The target is an archaeal dinitrogenase iron-molybdenum cofactor biosynthesis domain-containing protein, possibly just one domain of it: MKICVTAEEPQLSSLIAEEFGHAPYFIIYDSFTQKWDAVPNDAGPSTEGAGMVAAEQIARLEADVVLTGFIGPHGVKKLRSRNIKIIQDEEGTVEAAIKKYIKKHGNECVPAKTSTRTDFPE

The starting binder is a 116-residue nanobody (VHH): QLQLVESGGGLVQAGGSLRLSCTASGSTLNMGWFRQGPGKEREFVAVIFLVLDVTYYVDSVKGRFTISRDNAKNTLYLQMNSLKSEDTAVYYCAANSAANPDTWYWGKGTRVTVSS

Backbone model:
Amino acid sequence: MKICVTAEEPQLSSLIAEEFGHAPYFIIYDSFTQKWDAVPNDAGPSTEGAGMVAAEQIARLEADVVLTGFIGPHGVKKLRSRNIKIIQDEEGTVEAAIKKYIKKHGNECVPAKTSTRTDFPE
Amino acid sequence: QLQLVESGGGLVQAGGSLRLSCTASGSTLNMGWFRQGPGKEREFVAVIFLVLDVTYYVDSVKGRFTISRDNAKNTLYLQMNSLKSEDTAVYYCAANSAANPDTWYWGKGTRVTVSS
């Protein structure tokens, strides 16, 4: 599963960005590989509709969930239209938010299914 | 190819404790425990995400089971306390590696029977 976090700096130790659309960076964390990348937000500081631009970029990154500070209604609508989960009003560091999410939703971060699997993998 | 060997299963009285072990043949990224009870589907029990050092448990075992790892021995543990009859199952170790992170490898399992 891919976890996207809005960030002030391109490191896991960064603070989460207060605003979704104008976040300087998106950090994309892959729970299967435990690798991560930081990408700059395509929306400029004065971009009108920055929430829509950011949401479209995050969809292209194939994020499954976004952890962010405040997010406006257009960003919410766009992310939901792509089946991207939203956890808003997050504070603190990117790393802390990722750990918190995995502690609550870790069944979503493993590939094995709980109800349909009866045999060993091949 | 990653190989996993479980041990430590057995017969235990309800309310008792048991510790399972799983030794991996190589480096792992995520390691966890699954179980399959009689006539049931295999279900998730617990996982450790080794890079972030984060653990996650299914609700039915929270507070009773503890997952841990000995990095020097490349061994995963499951400490099972306050065992209940519904914990009766074959317990499987599972893991992935950095070389093939989308593929999970499985042990052959160790049987746990909880009697009343």

Numbering is sequential along each chain and follows no antibody scheme. All structures and outcomes here are computed, and none comes from measurement.

In the starting design, our first baseline, binder F49, L52, V54 and Y56 lie along the target's helical stretch from K99 to N107. Binder L29, N30 and V51 hydrogen-bond to target Q34 on a strand, while binder V47 and W104 meet the target loop around V110.

## Round 1: L52N/V54L/W104T

Binder L52 rests on target Y29 and K99, V54 on target K99, I102 and K103, and W104 on target V110 and P111. With all three replaced, computed binding goes down. The variant has no reliable pose. Losing two large hydrophobic side chains may be responsible, but the substitutions cannot be judged separately.

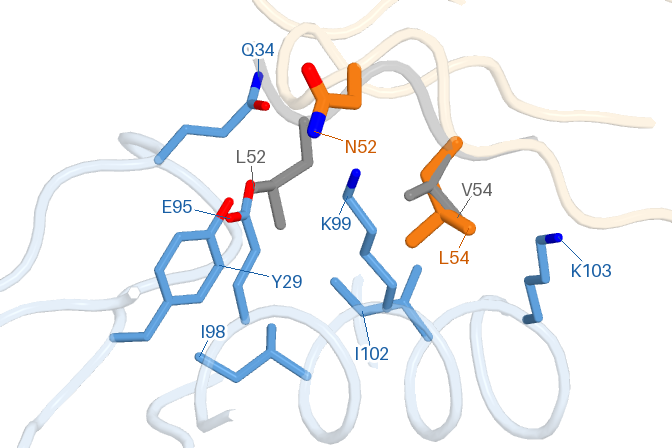
L52N/V54L laid onto the baseline pose, with old side chains in gray, new ones in orange and target residues, including Y29, K99 and I102, in blue. The close-ups each come from a single predicted structure, whose polar contacts are dashed; the text counts only contacts that most of the models share.

## Round 2: V54E

This substitution puts a negative charge where binder V54 touches target K99, I102 and K103. Computed binding goes down, and no dependable pose emerges. Although two lysines are close, valine probably suits their hydrocarbon stems and the neighboring isoleucine better than glutamate does.

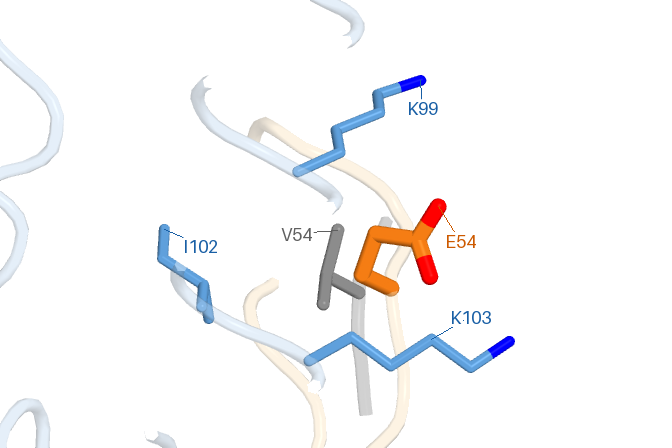
V54E beside target K99, I102 and K103.

## Round 3: L52I/V54Y/W104L

Binder L52 and V54 share target K99, and W104 covers target V110 and P111. Under these substitutions computed binding goes up, making this variant the baseline.

The pose shifts. Binder I52 meets target E95, I98 and K99, Y54 lies against target I102 and K103, and L104 reaches target P121. A better fit along the helix may contribute, though no single substitution can take the credit.

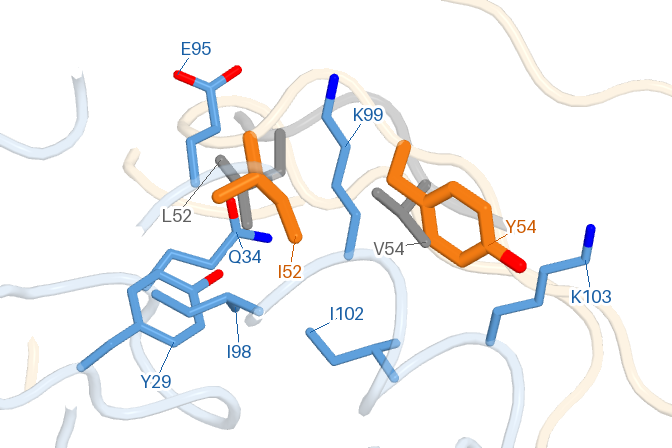
L52I/V54Y with target E95, I98, K99, I102 and K103.

## Round 4: N30Q/I52W

Binder N30 hydrogen-bonds to the backbone of target F32 and touches Q34, while binder I52 sits against target E95, I98 and K99. The pair sends computed binding up, and both substitutions are kept.

In a shifted pose, binder Q30 hydrogen-bonds to the target backbone at S31 and C109 and touches V110. Binder W52 keeps those helix neighbors, adds target L12 and Y29, and hydrogen-bonds to Q34. Each larger side chain spans separate parts of the target, which plausibly explains the joint gain.

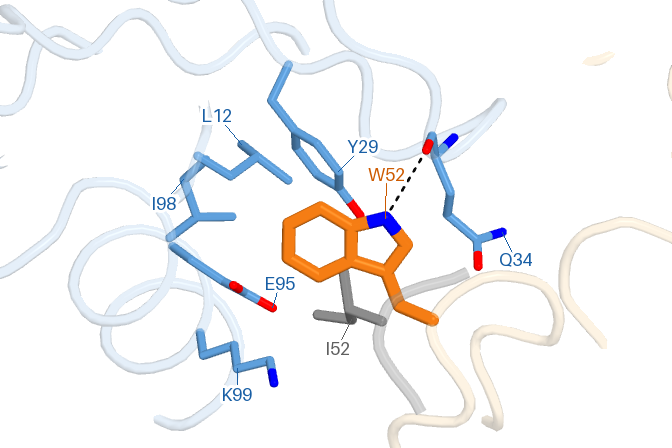
I52W among target L12, Y29, Q34, E95, I98 and K99, with the old binder laid onto the new pose.

## Round 5: Q30F/V51S

Binder Q30 links target S31 and C109, and binder V51 lies against target Q34. Computed binding goes down sharply, leaving no trustworthy pose. Phenylalanine cannot make glutamine's side-chain hydrogen bonds, and serine offers less packing surface than valine, so either loss could matter.

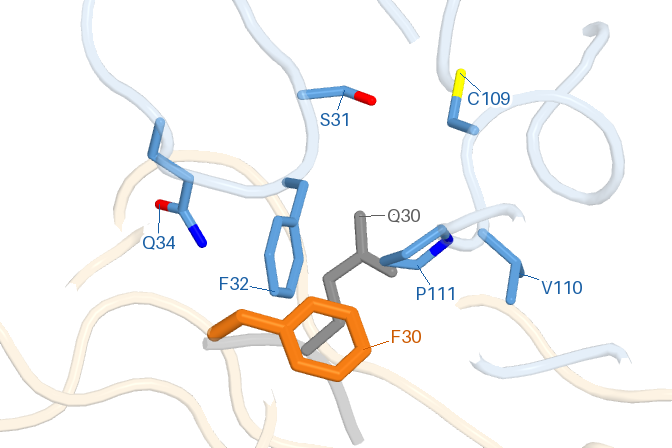
Q30F near target S31, F32, C109 and V110.

## Round 6: V47L/Y54L/N96R

Binder V47 touches target V110, Y54 leans on target I102 and K103, and N96 hydrogen-bonds to the backbone of target F32. Replacing them takes computed binding far down. The binder cannot be placed with confidence, so contacts offer no explanation. One possibility is that arginine is too long for asparagine's role.

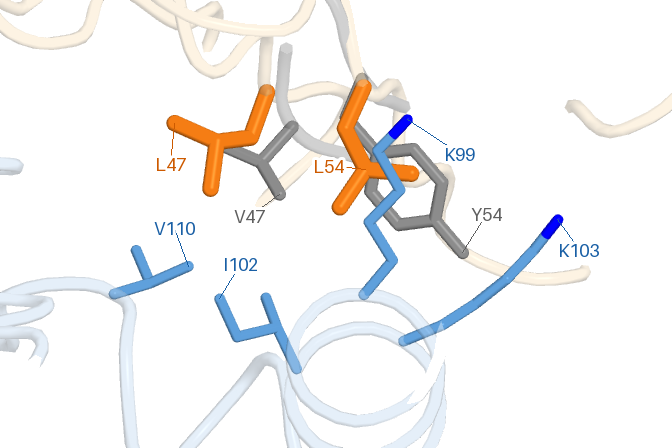
V47L/Y54L with target K99, I102, K103 and V110.

## Round 7: Y56R/D102P

The ring of binder Y56 covers target K103, G106 and N107, and binder D102 touches target F32. Computed binding goes down steeply, and the pose is uncertain. Arginine may be unwelcome near the target's lysines, or proline may distort the binder's loop.

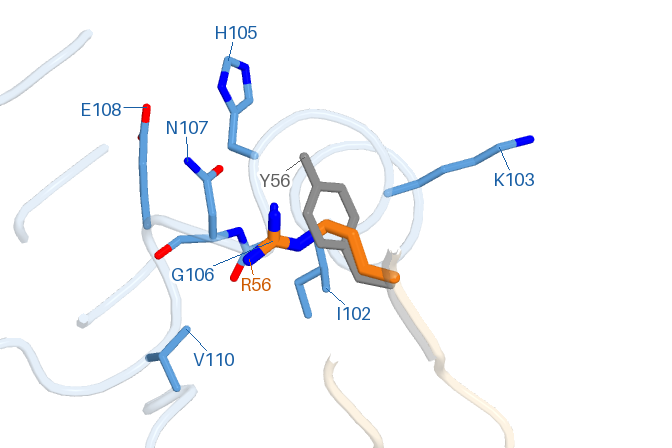
Y56R laid onto the baseline pose near target K103, H105, G106 and N107.

## Round 8: Q30N/V51I/Y54I

In the baseline, binder Q30 bridges target S31 and C109, V51 contacts target Q34, and Y54 contacts target K99, I102 and K103. Here computed binding goes down.

The pose shifts, with binder I51 and I54 keeping the same neighbors and N30 hydrogen-bonding to target F32 and Q34. The shorter amide no longer bridges two target loops, a plausible cost that this round does not isolate.

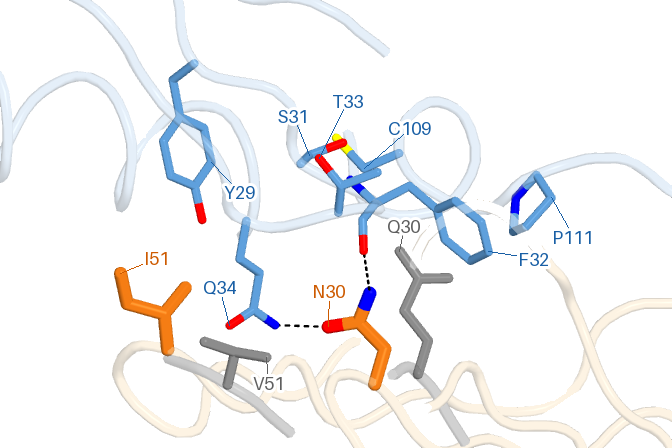
Q30N/V51I with target S31, F32, Q34 and C109.

## Round 9: Y54V

Binder Y54 hydrogen-bonds to the backbone of target K99 and rests on I102 and K103. When the original valine returns, computed binding goes up by a wide margin, giving a new baseline.

Binder V54 nestles against all three target residues without that hydrogen bond. Elsewhere, binder F44 gains contact with target V110, and F49 with target G106. A compact side chain probably lets its neighbors settle better, which suggests that round 3 gained in spite of its tyrosine.

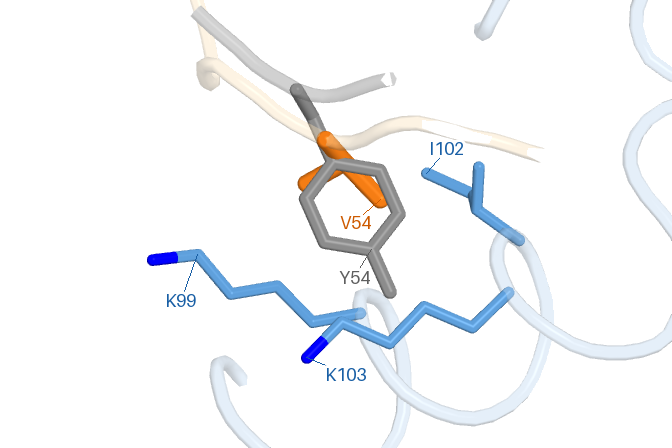
Y54V against target K99, I102 and K103.

## Round 10: L29V

Binder L29 touches target T33 and hydrogen-bonds through its backbone to target Q34. Shortening it drives computed binding far down. Valine keeps the hydrogen bond but misses T33, and binder D102 loses target F32. Leucine's reach appears to matter for holding this target loop.

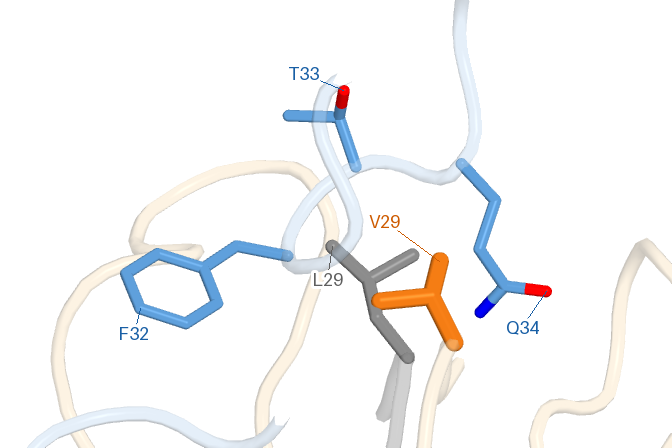
L29V beside target F32, T33 and Q34.

## Round 11: T103E

Binder T103 lies against target T114 and S115. With glutamate, computed binding is essentially unchanged, and the baseline keeps threonine. Binder E103 retains target S115 and forms a salt bridge with K113. Such a charge pair may only repay the cost of shedding water.

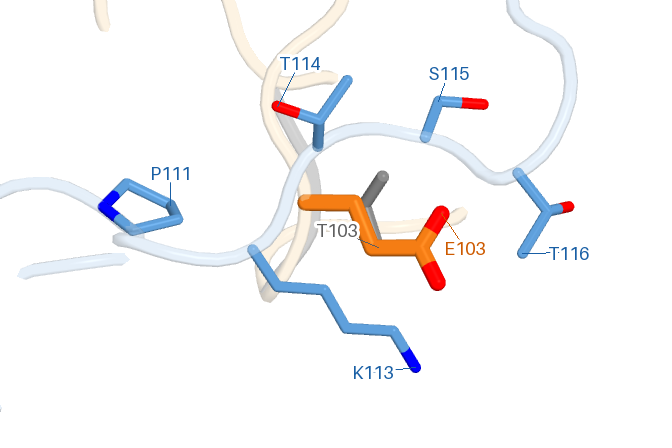
T103E with target K113, T114 and S115.

## Round 12: L50S/W52I/T103K

Binder L50 hydrogen-bonds through its backbone to target Q34, W52 spans the target's strand and helix residues, and T103 touches target T114 and S115. Computed binding goes down heavily.

Binder S50 adds a hydrogen bond to target Q34, but I52 loses target Q34 and E95, and K103 finds no lasting partner. Removing tryptophan's broad ring is a likely cause, although the other substitutions may share the blame.

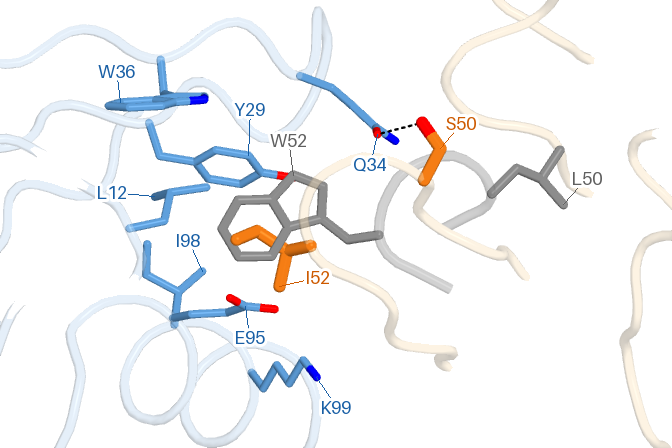
L50S/W52I among target L12, Y29, Q34, E95, I98 and K99.

## Round 13: L29N

Binder L29, which rests on target T33, gives way to a polar residue of similar size. Computed binding goes a long way down.

Binder N29 hydrogen-bonds to target T33 and Q34, but the pose shifts and binder Q30 lets go of target C109 and V110. Together with L29V, this suggests that the position needs both length and a nonpolar surface.

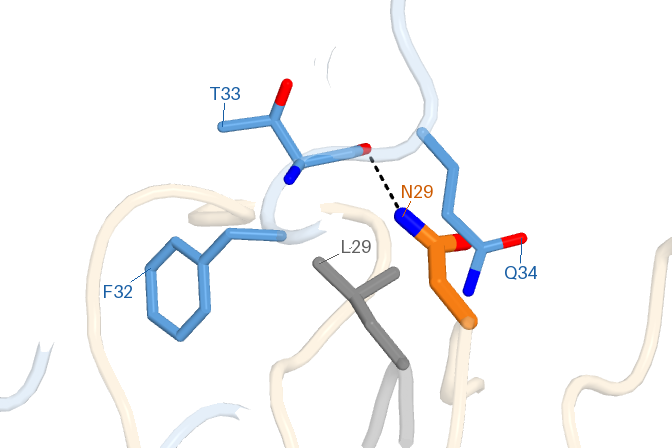
L29N beside target F32, T33 and Q34.

## Round 14: L50N/L104W

The backbone of binder L50 bonds to target Q34. Binder L104 touches target P111 and pairs backbone to backbone with target K113 and S115. After these substitutions, computed binding is down sharply.

Binder N50 keeps its bond. W104 contacts target V110 and P111 but lacks the backbone pairing with K113 and S115. The bulkier ring may disrupt that pairing, though an effect of L50N cannot be excluded.

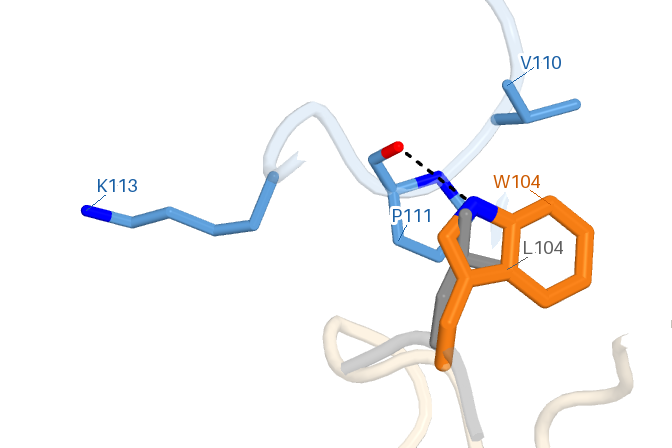
L104W near target V110, P111 and K113.

## Round 15: V54E

Glutamate is tried on the current baseline, where binder V54 touches target K99, I102 and K103. Computed binding goes down greatly.

Binder E54 forms a salt bridge with target K99 but loses I102, and the shifted pose separates binder Q30 from target C109 and V110. The charge pair apparently cannot replace snug hydrophobic packing, consistent with round 2.

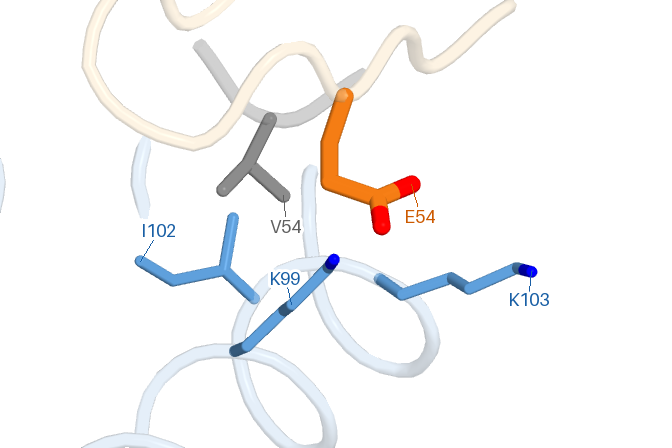
V54E with target K99, I102 and K103.

## Round 16: V51L/Y56T/L104E

Binder V51 contacts target Q34, Y56 covers target K104 through N107, and L104 holds target P111, K113 and S115. This combination pushes computed binding far down, with no reliable pose to inspect. Plausible costs include removing tyrosine's broad surface and placing a charge beside the target's proline.

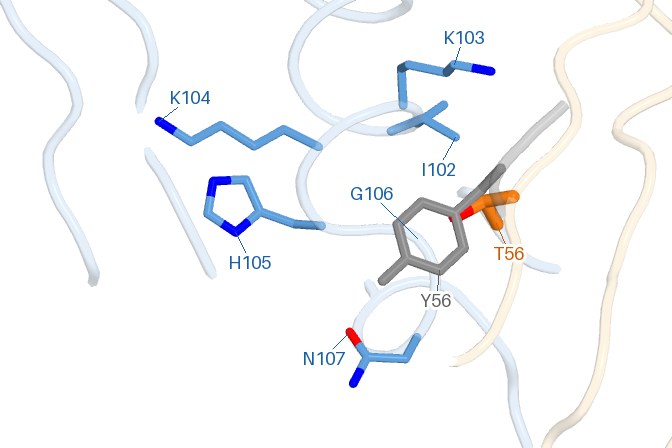
Y56T near target K104, H105, G106 and N107.

## Round 17: V47Y/D102S

Binder V47 touches target V110, and binder D102 touches target F32. Computed binding goes down. Both new residues keep those partners, but binder Q30 loses target V110, F49 loses target Q34, and T103 loses target T114. Tyrosine's bulk may disturb nearby packing, although the two substitutions are not tested apart.

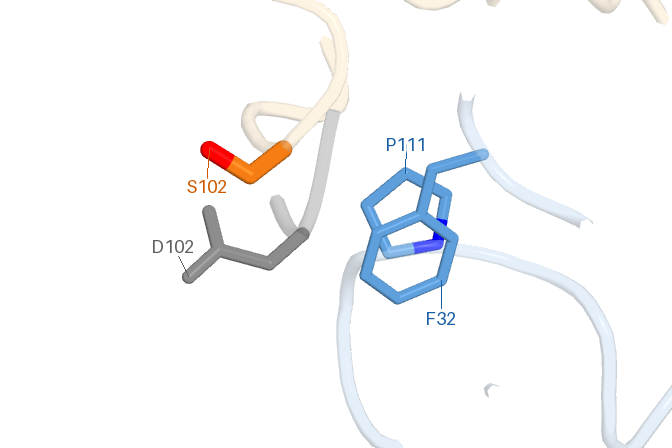
D102S with target F32 and P111.

## The resulting design

The best design is the baseline from round 9, which carries N30Q/L52W/W104L and has computed binding far above the start: QLQLVESGGGLVQAGGSLRLSCTASGSTLQMGWFRQGPGKEREFVAVIFLVWDVTYYVDSVKGRFTISRDNAKNTLYLQMNSLKSEDTAVYYCAANSAANPDTLYWGKGTRVTVSS

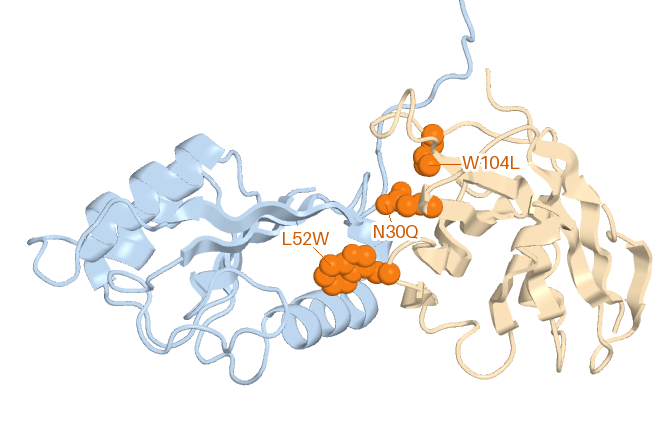
The whole final complex, with the target in pale blue, the binder in pale orange and side chains that differ from the start as orange spheres.

The predictions favor hydrophobic side chains sized to their place. The clearest evidence, from single substitutions, supports a compact valine at binder position 54 against target K99, I102 and K103, and a leucine at position 29 reaching target T33.

Combined substitutions give less direct support to a broad tryptophan at binder position 52 between strand and helix, and a glutamine at 30 bridging target S31 and C109. They also point to tyrosine at 56 over target K104 through N107, and leucine at 104 beside target P111. The binder's backbone at positions 29 and 50 to 52 completes the modelled interface with hydrogen bonds to target Q34.

The predictions disfavor a charged or bulky aromatic residue at binder position 54 and a shorter or polar one at 29. Above all, they argue against giving up close nonpolar packing for an extra hydrogen bond or salt bridge.